The target is a response regulator from Nitrososphaerota: MATANKIRVLIIDDNEDVTEAVSDYIESIGDSCTSVNDGKQGLEVIKKEGHNYDAIILDLAMPDFSGYQVLESLKNQGLIEPNNIIIFTASSILDKDVQELMLIGIKTILPKPLSLEHLDETINRFRH

The starting binder is a nanobody, numbered sequentially along its chain: EVQLVESGGGLVQAGGSLRLSCVASGITISFGPNAWYRQPPGNERDWVATIFSTKIAYADSVKGRFTVSRDNAKNTLYLQMNSLEPEDTATYYCWDFWDKIWGQGTLVTVSS

Modelled complex:
């Protein structure tokens, strides 16, 4: 395909430096990125506006309302698979937790610290 | 469309080794997520290992004995199986999480 569609990304991570870096990169390559720095707000955005995004990057380790809590709420409502959830997590995740996350229907897991190469490859899988 | 084709299965003595291959066509499988599963005779499919990005997660029953690797240039996922036990006897399947595609399976039989 000579022309690719614009990818719309939502990133939910309490670390503003992370969301700024990811957002700046995604916009620099011609796609769009919306940042949310609070887990509870992120959950509400997914429930209300998730259909507006091609991919949602979700951090697991957020204070007050964790990414695990976001996933549990979405799972209970059947909203995991429709929203193309990509987990962004520290490298210490247990192997059994990886299998459990994949079983609930997330698209993939990106380990921290984020490689721009891996982010780029992941985003490009949504292009048509 | 995506097609996954496993190979490398066969009969091996306990304590032996085999290397399974899963060749993908119709899509590039770089960075995953892809998995190996196995189905022992008369039982349900069991998870073996999942590769995602540069990380690999293993089921406890195979950890330390099995190794997953991927060759992006060959669009191929590998499962190196060492110190095989009769309990490892199963049909081994490759799985692509992104396109939700199973391979046809390759039979591994470990004799005591």

All structures here are computed, and every effect on binding is a model's judgement of the interface rather than a measurement.

Problem: What happens when the binder takes asparagine in place of Gly32 (CDR1), threonine in place of Ser53 (CDR2) and tyrosine in place of Phe97 (CDR3)?

Solution: Predicted binding is greatly improved, making this the best design so far. Asn32 hydrogen-bonds to target Arg125, as glycine's backbone did. Thr53 stays against target Pro111 and swaps a hydrogen bond with His118 for packing. Tyr97 keeps target Met102 and adds a hydrogen bond to Gln99. No single mutation can claim the gain.

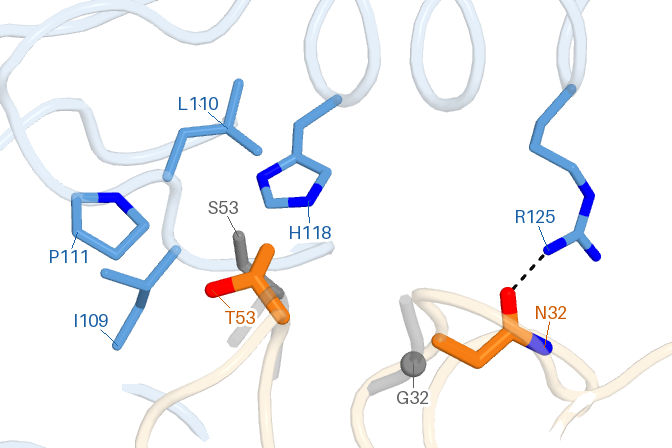
Threonine in place of Ser53 and asparagine in place of Gly32 near target Pro111, His118 and Arg125, with old side chains gray, new ones orange and target residues blue. In every panel, a dashed line is a polar contact in that particular model; the discussion ignores those that don't recur across predictions.

Problem: What does serine in place of Thr50, in CDR2, do?

Solution: The variant is predicted to bind far worse and is dropped. Thr50 only grazes target Gln99, yet with serine the model finds no reliable binding arrangement. Contacts do not explain this; threonine's branching may support the binder's own structure.

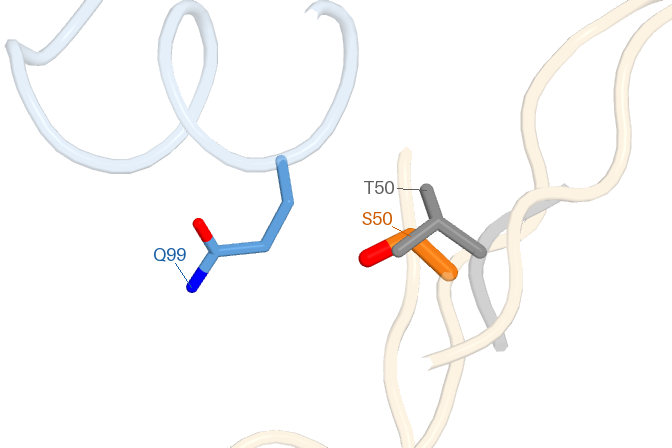
Serine in place of Thr50, near target Gln99.

Problem: How does alanine in place of Thr53 fare?

Solution: It is expected to hurt, so threonine stays. Alanine still meets target Pro111 but loses His118, probably because it is too small to span both.

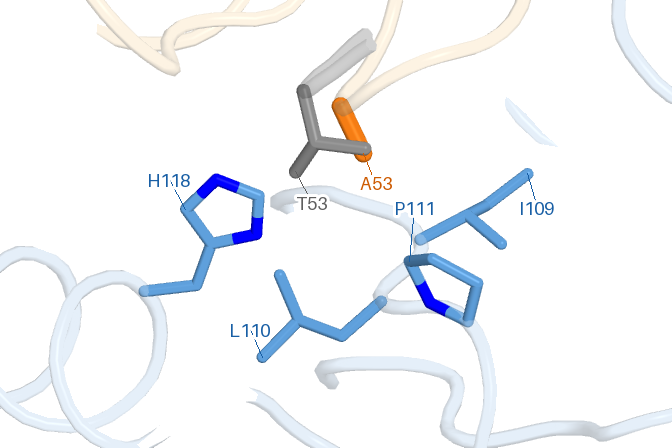
Alanine in place of Thr53, with target Pro111 and His118.

Problem: What follows from tyrosine in place of Phe31 (CDR1), phenylalanine in place of Tyr58 (CDR2) and arginine in place of Tyr97?

Solution: Predicted binding is essentially unchanged, and none is kept. Tyr31 adds hydrogen bonds to target Glu121 and Thr108, while Phe58 retains the backbone bond to target Asp95. Arg97 forms a salt bridge with target Glu81, but binder positions 97 and 47 both lose their bonds to target Gln99. Gains and losses may cancel.

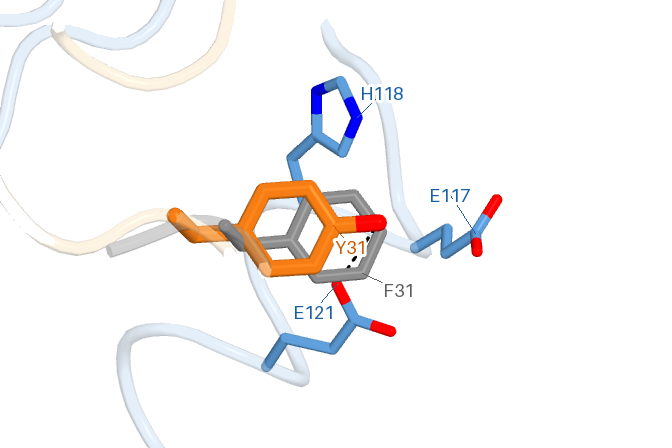
Tyrosine in place of Phe31, beside target Glu117, His118 and Glu121.

Problem: What about phenylalanine in place of Ser30 (CDR1), tyrosine in place of Asn32 and leucine in place of Phe52 (CDR2)?

Solution: The model sees little difference, so the best design so far stands. Position 30 has no stable target contact either way. Tyr32 lies against target Arg125 instead of hydrogen-bonding to it, and bonds to Glu121's backbone. Leu52 covers target Val98 and Ile109, as phenylalanine did.

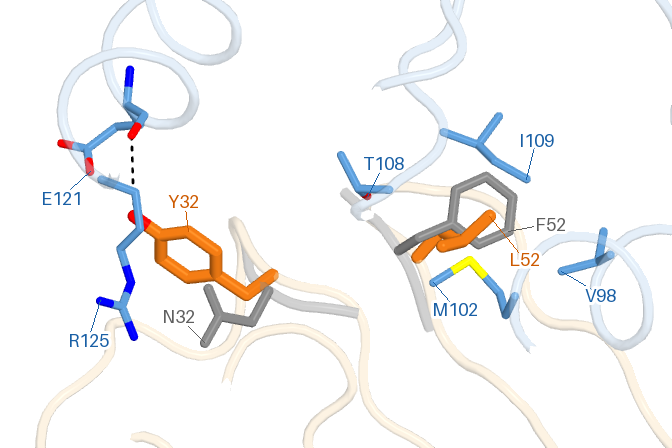
Leucine in place of Phe52 and tyrosine in place of Asn32, with target Val98, Ile109, Glu121 and Arg125.

Problem: What is the effect of valine in place of Phe52?

Solution: This design is predicted to bind better and is carried forward. Valine keeps target Ile109 and trades Val98 for Met102. New hydrogen bonds join binder Thr53 to the target's Ile109 backbone and binder Thr50 to target Gln99, while binder Lys55 pairs with target Asp95. A compact hydrophobic residue may let CDR2 settle closer to the target's strand.

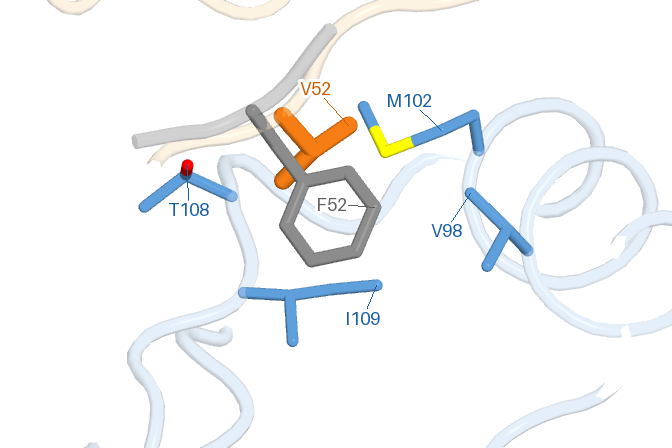
Valine in place of Phe52, among target Val98, Met102, Thr108 and Ile109.

Problem: How does the model treat asparagine in place of Ala57, in CDR2?

Solution: Predicted binding is reduced, and alanine remains. Ala57 nestles against Asp95 and Val98 on a target helix. Asparagine hydrogen-bonds to that helix's backbone instead, but binder Thr53 loses its bond to target Ile109. The larger, polar side chain may shift CDR2.

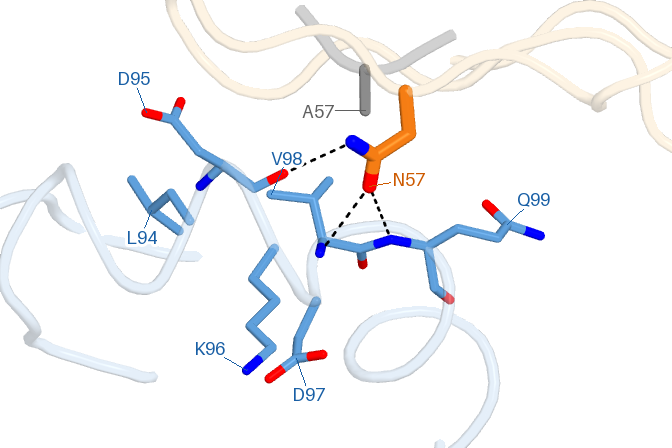
Asparagine in place of Ala57, beside target Asp95, Val98 and Gln99.

Problem: What comes of glutamine in place of Trp98, in CDR3?

Solution: By the model, the variant is far less likely to bind, and it is discarded. Tryptophan lies against target Lys107, Thr108, Arg125 and Phe126; with glutamine, no convincing complex emerges. The broad ring probably acts as an anchor that a slim polar chain cannot replace.

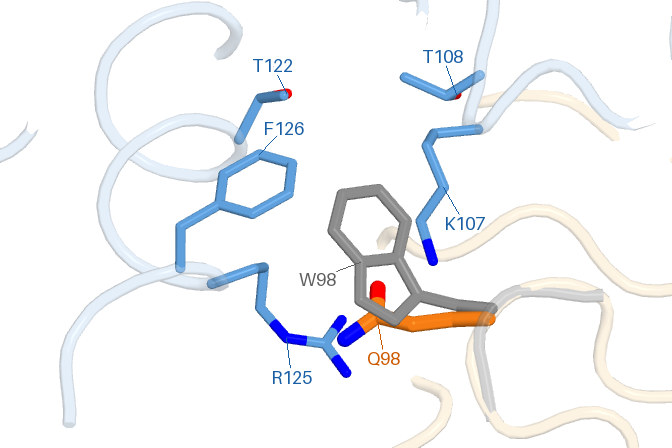
Glutamine in place of Trp98, laid onto the earlier design's pose near target Lys107, Thr108, Arg125 and Phe126.

Problem: What does phenylalanine in place of Tyr97 do?

Solution: Predicted binding holds about steady, and tyrosine is retained. The ring still meets target Met102, and the lost hydrogen bond to Gln99 seems dispensable. This hints that the first round's gain owed more to the other mutations.

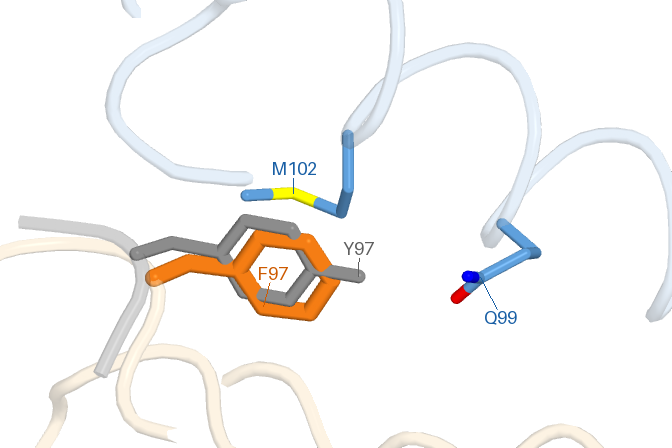
Phenylalanine in place of Tyr97, with target Gln99 and Met102.

Problem: How does leucine in place of Pro33, in CDR1, fare?

Solution: It is expected to hurt badly, so proline stays. Both residues touch target Met102 and Thr108, leaving the drop unexplained by contacts. Proline's compact, rigid ring may hold the loop in a suitable shape.

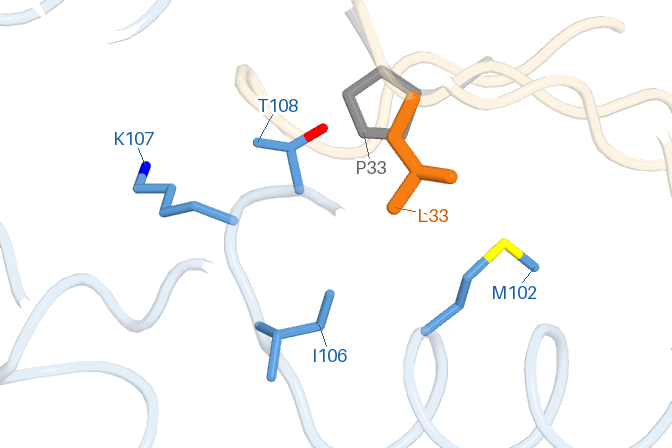
Leucine in place of Pro33, near target Met102 and Thr108.

Problem: What happens with isoleucine in place of Lys55, in CDR2?

Solution: Predicted binding is improved, giving a new best design so far. Lysine made a salt bridge with target Asp95, bonded to Ile93's backbone and touched Val98. Isoleucine rests on target Ile109 and Pro111 instead. Covering this hydrophobic patch is plausibly worth more than polar contacts for which water competes.

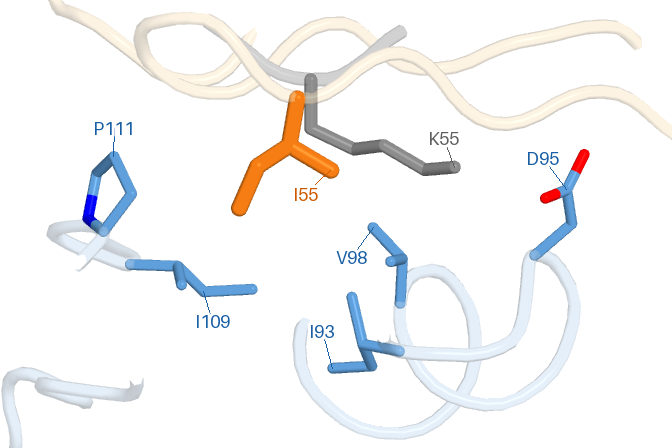
Isoleucine in place of Lys55, with target Asp95, Ile109 and Pro111.

Problem: What results from glutamate in place of Pro33, glutamine in place of Val52 and glutamine in place of Thr53?

Solution: The combination is predicted to bind much worse and is set aside. Glu33 gains a salt bridge with target Arg125, and Gln52 hydrogen-bonds to target Thr108 and Ile109. However, Gln53 makes only glancing contact, and binder Phe31 leaves the target helix carrying Glu117, His118 and Glu121. Longer polar chains may disturb the fit, though the blame cannot be apportioned.

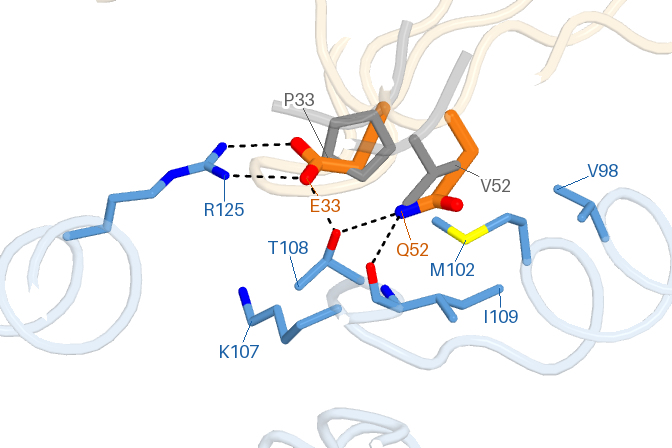
Glutamine in place of Val52 and glutamate in place of Pro33, with target Thr108, Ile109 and Arg125.

Problem: What is the effect of leucine in place of Phe31?

Solution: Predicted binding is much the same, and phenylalanine stays. Leucine keeps target Glu121 but gives up Glu117 and His118, suggesting that the ring's wider reach adds little.

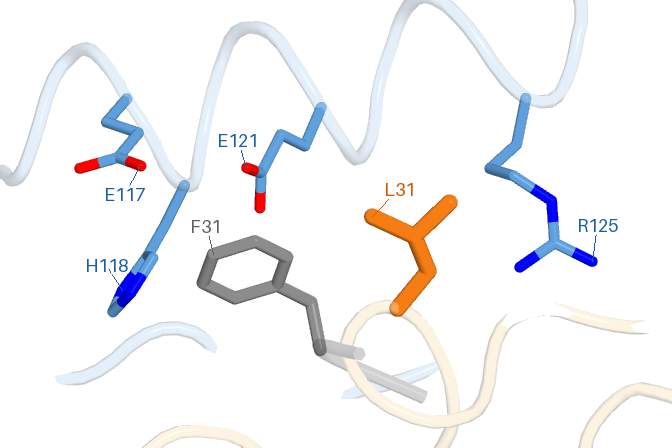
Leucine in place of Phe31, beside target Glu117, His118 and Glu121.

Problem: What about tyrosine in place of Pro33, isoleucine in place of Thr50 and phenylalanine in place of Tyr97?

Solution: The model rates this variant less likely to bind, and it is not kept. Tyr33 leaves target Met102 and hydrogen-bonds to Glu121 and Thr122, while binder Phe31 loses that helix. Ile50 sits against target Val98 and Gln99, and Phe97 keeps Met102. Since Phe97 alone was neutral earlier, suspicion falls on the other two.

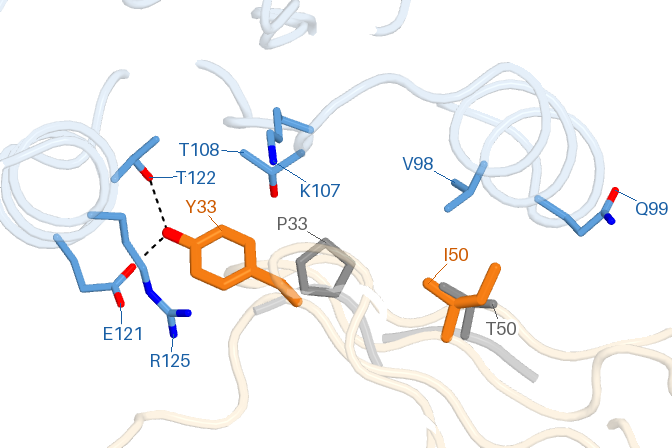
Tyrosine in place of Pro33 and isoleucine in place of Thr50, with target Val98, Gln99, Glu121 and Thr122.

Problem: What does leucine in place of Tyr58 do?

Solution: Predicted binding is about unchanged, and tyrosine remains. This position bonds to target Asp95 through its backbone, which likely explains why the side chain can vary.

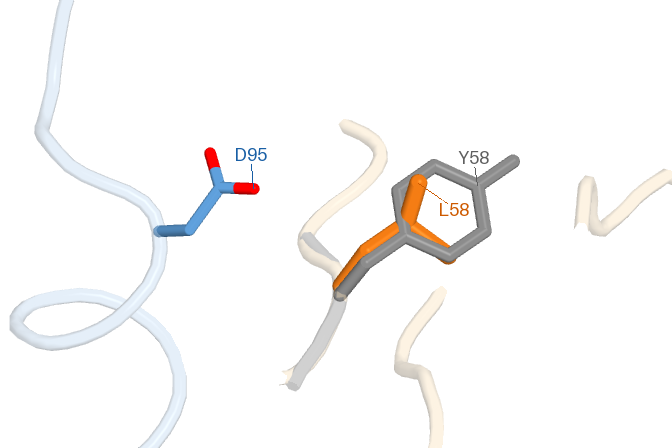
Leucine in place of Tyr58, near target Asp95.

Problem: What follows from methionine in place of Pro33, isoleucine in place of Tyr97 and tyrosine in place of Asp99 (CDR3)?

Solution: Together they are expected to hurt, and none is adopted. Met33 keeps target Met102 but exchanges Thr108 for Lys107 and Ile109. Ile97 moves from target Met102 to Lys107. Tyr99 only brushes target Arg125, with which aspartate formed a salt bridge. Losing that charge pair or the proline could each contribute.

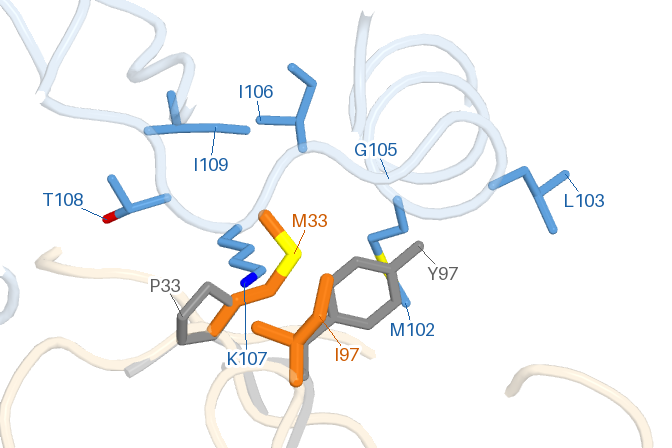
Methionine in place of Pro33 and isoleucine in place of Tyr97, with target Met102, Lys107, Thr108 and Ile109.

The best design overall carries the mutations Asn32, Val52, Thr53, Ile55 and Tyr97. It has a confidently modelled interface and is predicted to bind far better than the start: EVQLVESGGGLVQAGGSLRLSCVASGITISFNPNAWYRQPPGNERDWVATIVTTIIAYADSVKGRFTVSRDNAKNTLYLQMNSLEPEDTATYYCWDYWDKIWGQGTLVTVSS

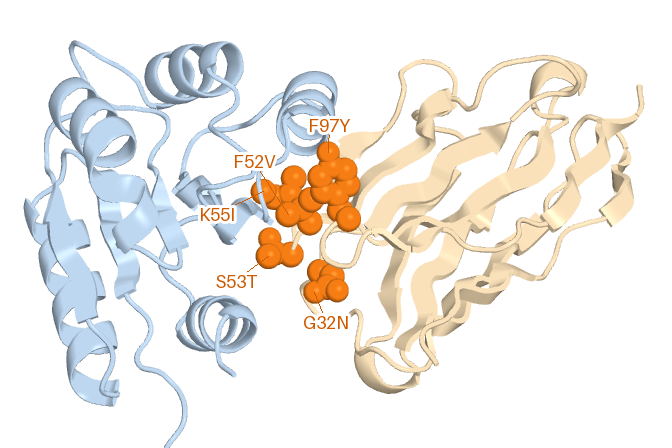
The whole final complex, target pale blue and binder pale orange, with side chains that differ from the start as orange spheres.

What does this target want from a binder? The predictions favor compact hydrophobic residues, Val52 and Ile55, over the target's Met102, Ile109 and Pro111, with Thr53 bonding to the strand's backbone. They favor a broad aromatic, Trp98, against target Lys107, Thr108, Arg125 and Phe126, along with proline at binder position 33, threonine at 50 and small alanine at 57.

Polar contacts complete the modelled interface, though their individual worth is untested. Binder Asn32 and Asp99 meet target Arg125, binder Tyr37 and Trp47 meet target Gln99, and binder Lys63 and Lys100 pair with target Asp95 and Glu81, respectively. Binder positions 31, 58 and 97 tolerate some variation.

The predictions argue against replacing the binder's Pro33 or Trp98, trimming its Thr50 or Thr53, and bringing larger polar residues into CDR2 merely to add hydrogen bonds.